Shaping a minibinder for a Nephilidae Pol polyprotein

How does a small helical protein cover a greasy patch while accommodating the charges around it? That is the problem at this site on the retrovirus-related Pol polyprotein from transposon opus, from Nephilidae, where leucine, valine, methionine and cysteine lie among acidic side chains and lysines.

The target sequence, possibly a single domain of the protein: MVRLLTVKIPNKSDGWDYFFSSLEKAFASENVSDELKPKVLLCMLGDKVSNLLVNLGEEELKDYESLKQVVLKEYEPSPKIC

The starting 83-residue minibinder: SKSPKLQFILDFFKALRSISKKESFKSIAFVLKLAAENLQERLKKYSDDEEVAEKFEKLLEAASENNEEKFYKYLDELIEALE

Predicted starting complex, target first:
């Protein structure tokens, strides 16, 4: 089976920019609707989503950009502490 | 009752079915293929129903064949099997 897409959840915290850039390019290539974008993201997060779902409201689950920022806040390193 | 993790997957398939009324088949099939590896992995992890696994594989096959009629047939059957 030939894989059409190579968008994968990063193993390291510094891979999220590449992941979202790749995912967003994929969305644009097929004119994926805004309604589907957050659902696709949640599916691709897999088991990482369980902690996020506890803390998310319905509006955030339906808005791709809001969900993206929640993921970045949770899984990318915070800005410097000092 | 159905686990929250399976319910989430069921809700994803229902969302695809609902939006198919205003989206092209090409877009819907593309989105499924984009999420396919994660969906297959989670279906195996959270469901031991061989019918679910078979229907999902046939759904992916229909997407690869660009067969809209088969795709929505198996999508509907997969939704029913997960209900």

All structures and binding effects described here are computed predictions, not laboratory measurements. Each step makes substitutions in the template, meaning the best binder so far, and is judged against it.

What happens when the starting binder takes F8V and S18K in helix 1 and K33V in helix 2?

Result: Predicted binding is essentially unchanged, and the template stays. Binder F8 rests against target L42 and C43, which the smaller valine only grazes. Position 18 has no lasting contact either way, and V33 gives up a faint touch on target L5. These losses do not explain the even outcome.

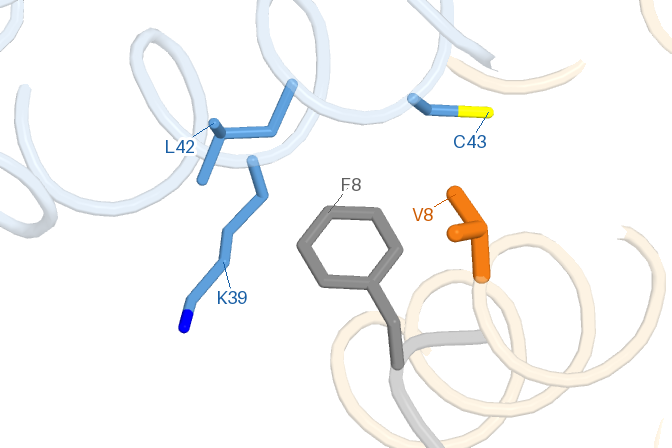
F8V beside target K39, L42 and C43, with the old side chain gray, the new one orange and target residues blue. These views use one predicted model apiece and draw its polar contacts as dashes; only those that persist from model to model count as bonds in the text.

How does the binder respond to A15E, E23A and N38S?

Result: The modelled interface is about as good as before, so none is kept. In helix 1, E15 still lies against target K39 but brings its negative charge near target E35. A23, in a loop, loses the hydrogen bond to target S33, while S38 in helix 2 shifts a hydrogen bond from the backbone of target M44 to that of C43.

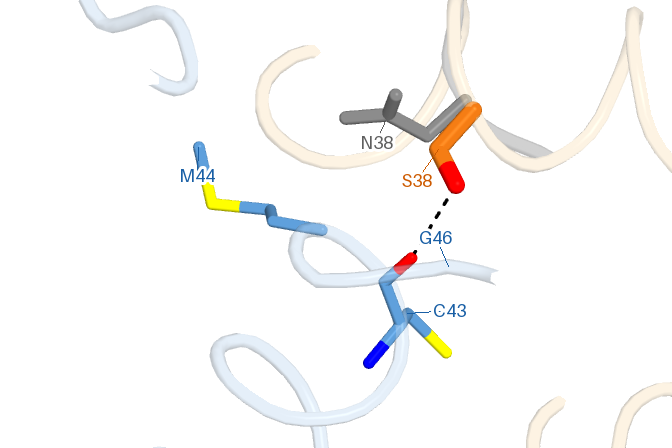
N38S with target C43, M44 and G46.

What do F8I, I19K and I28L do together?

Result: Predicted binding holds roughly level, leaving the template as it is. I8 keeps target L42 and exchanges C43 for V49. K19 in helix 1 forms a salt bridge with target E35 as binder K22 loses its own, so one may simply replace the other. Position 28 in helix 2 only brushes target L36 with either side chain.

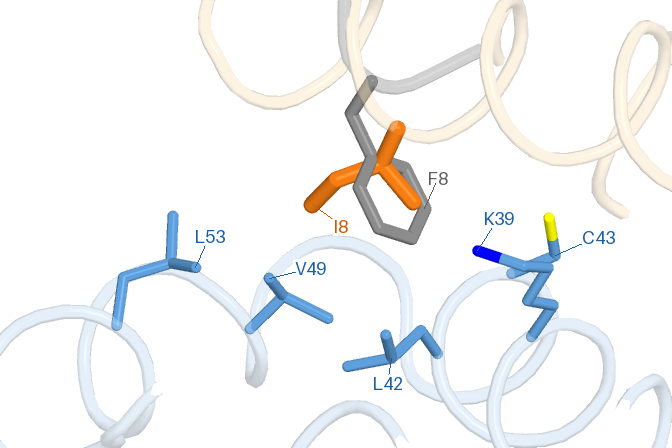
F8I among target L42, C43, V49 and L53.

What comes of L16I alone, in helix 1?

Result: Predicted binding is improved, and this becomes the template. Leucine sits against target L36, whereas isoleucine, which branches closer to the backbone, hardly reaches it. The gain belongs to this substitution, but the contacts do not account for it.

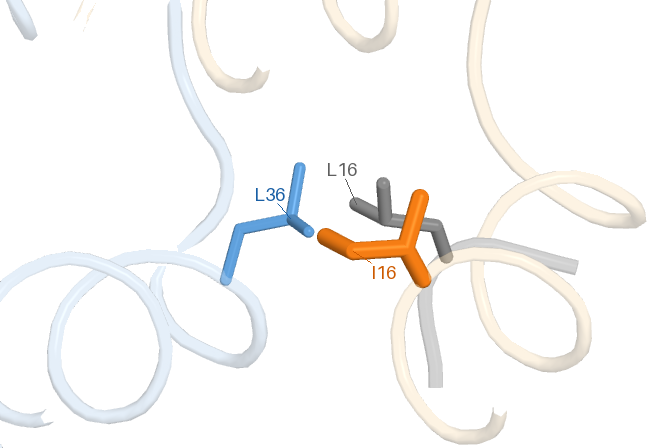
L16I next to target L36.

How do F12W, L34D and K45N fare?

Result: They are predicted to destabilize the complex severely and are discarded. The variant cannot be placed reliably on the target. In the template, F12 covers target K39 and C43, L34 nestles among L5, V7, F27 and V40, and K45 pairs with D47. Burying a charged aspartate in that hydrophobic cluster is a plausible cause, though the bulkier tryptophan or the removed lysine could contribute.

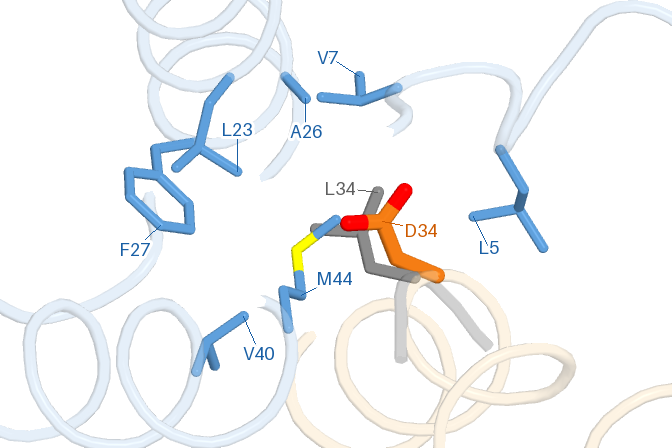
L34D laid onto the template's pose, with target L5, V7, F27, V40 and M44.

What is the effect of S27G in helix 2?

Result: The variant is expected to be a weaker binder and is not kept. Glycine lacks the hydroxyl of serine, and the hydrogen bond to the backbone of target E30 disappears. Binder K26 and L34 also lose their packing against target E30 and L5, respectively. Glycine's flexibility may loosen the helix as well.

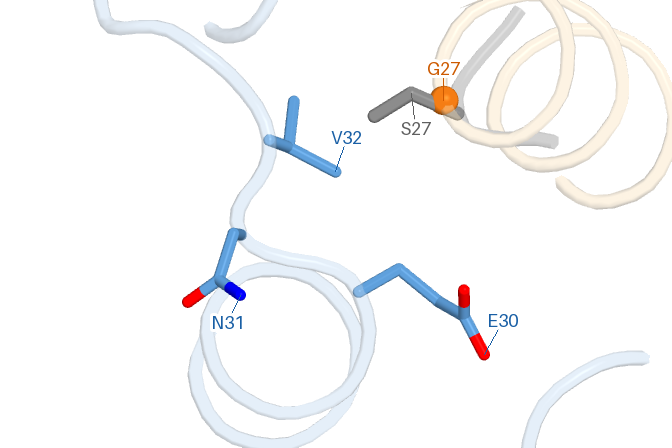
S27G near target E30, N31 and V32.

What follows from E23P, K33I and E37K?

Result: Predicted binding is sharply reduced, so the template stands. No trustworthy bound arrangement emerges. Beforehand, binder E23 hydrogen bonds to target S33, K33 leans on L5, and E37 forms a salt bridge with K8. Reversing that charge could repel K8, and proline could reshape the loop, but their effects cannot be separated.

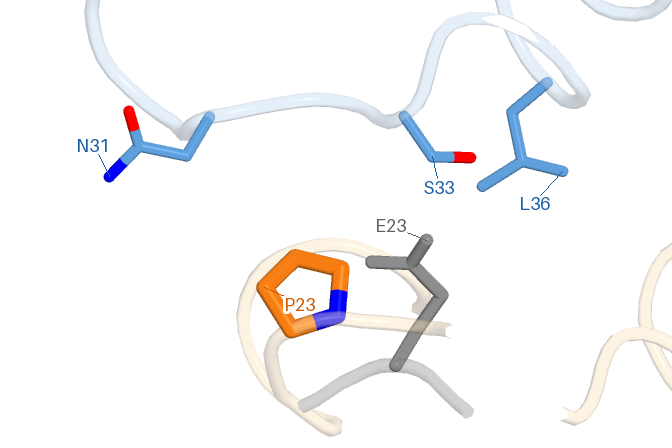
E23P with target N31, S33 and L36.

What about A15E and N38S as a pair?

Result: The modelled interface improves, and both enter the template. E15 adds a salt bridge to the packing that alanine has with target K39. S38 again bonds to the backbone of target C43 while staying against M44. Unlike the earlier step with these substitutions, this binder has E23 and I16, and either may explain the difference.

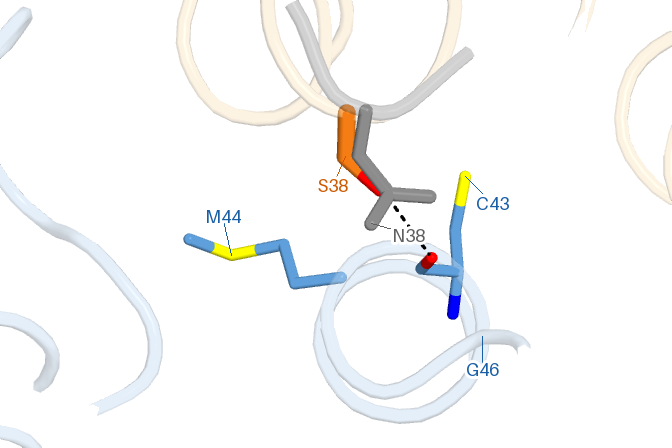
N38S alongside target C43, M44 and G46.

How do L39V and R42M in helix 2 affect the complex?

Result: Predicted binding is about the same, and neither is retained. V39 largely withdraws from target C43. M42 stays against target G46 but loses arginine's hydrogen bond to the C43 backbone. Gains elsewhere, including binder F8 reaching target V49, may compensate.

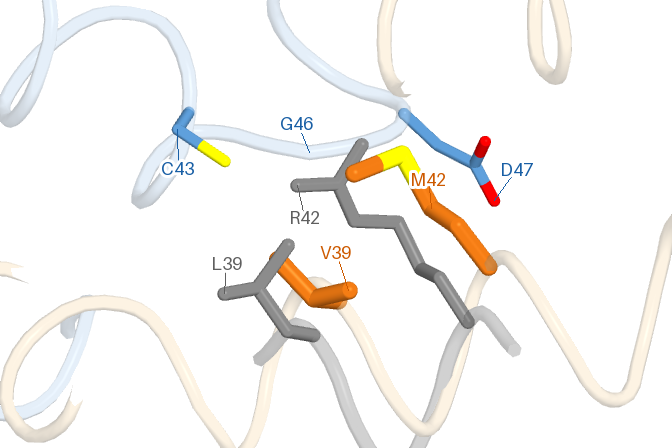
R42M and L39V with target C43, G46 and D47.

What happens with F8V, L39I and Y46N?

Result: The modelled interface deteriorates, and the set is dropped. Position 8 moves from target L42 to C43, and I39 preserves leucine's contact with C43. N46 loses the tyrosine's hydrogen bond and packing with target D47, and binder K45 loses its salt bridge there too. Releasing D47 seems the likeliest cost.

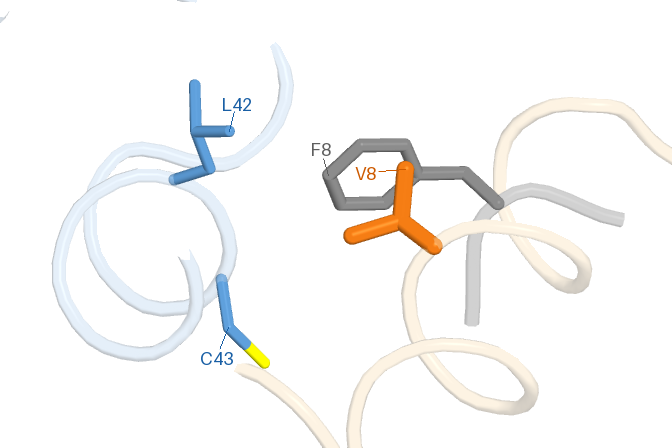
F8V beside target L42 and C43.

Where do K26R, L32I and R42L, all in helix 2, lead?

Result: They are predicted to stabilize the complex and are carried forward. R26 maintains lysine's salt bridge with target E30, and position 32 stays clear of the target. L42 still covers target G46 but gives up the hydrogen bond to the C43 backbone, as does binder S38. No new contact explains the gain.

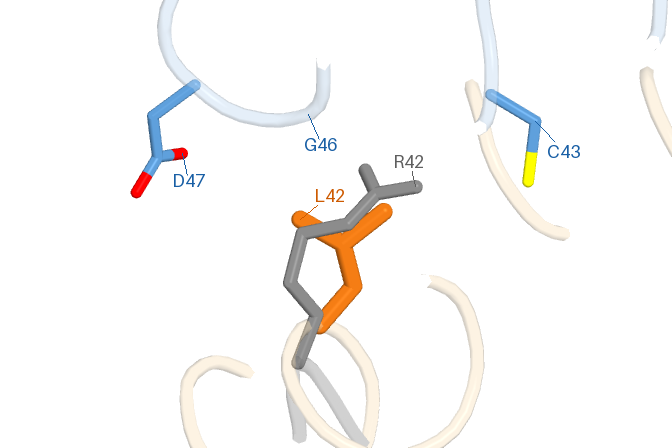
R42L with target C43, G46 and D47.

How does the template take E15K, F30Y, E37F and L42K?

Result: This is expected to be a much weaker binder and is set aside. K15 replaces the salt bridge to target K39 with a neighbouring positive charge, probably an unfavorable exchange. F37 loses a light touch on target T6 and K8, and K42 only skims C43 and G46. Y30 gains hydrogen bonds to target S29 and the A26 backbone, but any benefit is outweighed.

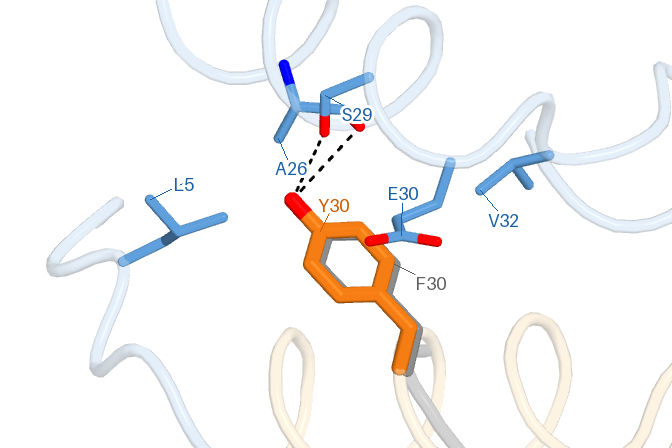
F30Y among target L5, A26, S29, E30 and V32.

What do K2L, I19K, L39I and S64K bring?

Result: Predicted binding is reduced, so the template remains. Positions 2 and 64 make no lasting target contact, and I39 stays on target C43. K19 forms a salt bridge with target E35 but surrenders isoleucine's packing against L36 and K39, while binder E15 loses its bridge to K39. That trade may be the cause.

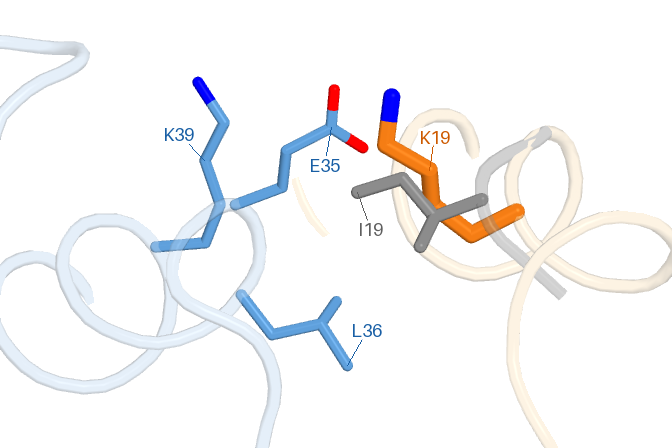
I19K with target E35, L36 and K39.

What is the outcome of L6I, I19E, A36G and E50P?

Result: The combination is predicted to destabilize the complex and is left behind. Of these positions, only 19 engages the target. E19 keeps target L36, leaves E35 and K39, and takes over the hydrogen bond to S33 from binder E23. Glycine in helix 2 and proline in helix 3 may weaken the binder's own fold.

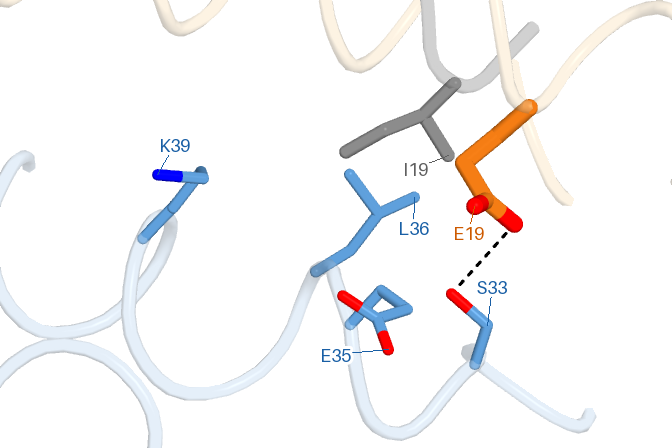
I19E near target S33, E35, L36 and K39.

How do K5H, F8I and I19E in helix 1 work out?

Result: Predicted binding is improved, and all three join the template. H5 keeps a hydrogen bond to target S50 but loses the salt bridge with D47. I8 adds target V49 to L42 and C43, while binder P4 and F12 gain L53 and V40, respectively. E19 again bonds to target S33, now close to the like charge of E35, and binder E15 loses its bridge to K39. Broader hydrophobic packing may outweigh these electrostatic costs. The comparison also suggests that I19E's companions contribute to the previous step's decline.

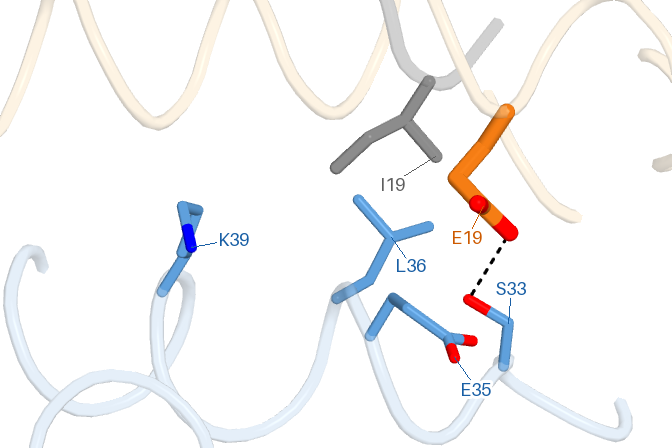
I19E with target S33, E35, L36 and K39.

What changes with V31N, L34I and L39I in helix 2 and L78A in helix 4?

Result: The variant is expected to be a stronger binder and becomes the template. N31 reaches target V40 as well as V32. I34 keeps target V7 and trades A26 and F27 for L4 and M44, while binder S38 gains a hydrogen bond to the M44 backbone. I39 remains on target C43, and position 78 lies off the interface. Repacking may underlie the gain, though no substitution can be singled out.

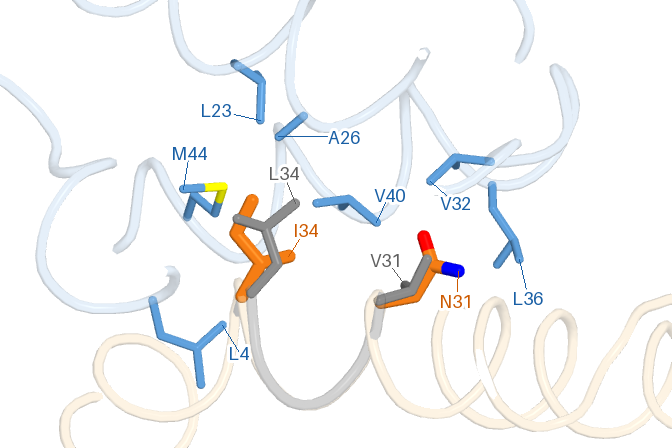
L34I and V31N among target L4, A26, V32, V40 and M44.

This is the best design overall, with a confidently modelled interface and predicted binding far better than at the start: SKSPHLQIILDFFKEIRSESKKESFRSIAFNIKIAAESIQELLKKYSDDEEVAEKFEKLLEAASENNEEKFYKYLDEAIEALE

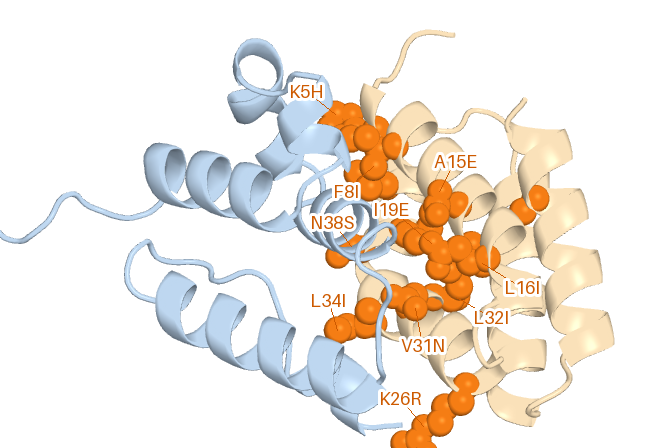
The final complex, with the target pale blue, the binder pale orange and side chains that differ from the start as orange spheres.

What does this target want from a binder?

The predictions favor a hydrophobic face built from two helices. On helix 1, I8 meets target L42, C43 and V49, aromatic F12 spans L36, K39, V40 and C43, and I16 adjoins L36. On helix 2, F30 lies over target A26 and V32, I34 over L4, V7 and M44, and the aliphatic I39 and L42 over C43 and G46.

Around that face they favor polar partners: binder R26 and S27 for target E30, E37 for K8, S38 for the M44 backbone, and K45 and Y46 for D47. Glutamates at binder positions 15 and 19 suit some combinations, and an added salt bridge does not by itself ensure a predicted gain.

They disfavor glycine at binder position 27. Less certainly, because the evidence comes from combined substitutions, they also argue against aspartate at 34, lysine at 15 or 37, removing the tyrosine at 46, proline in the loop at 23, and helix-breaking residues within the helices.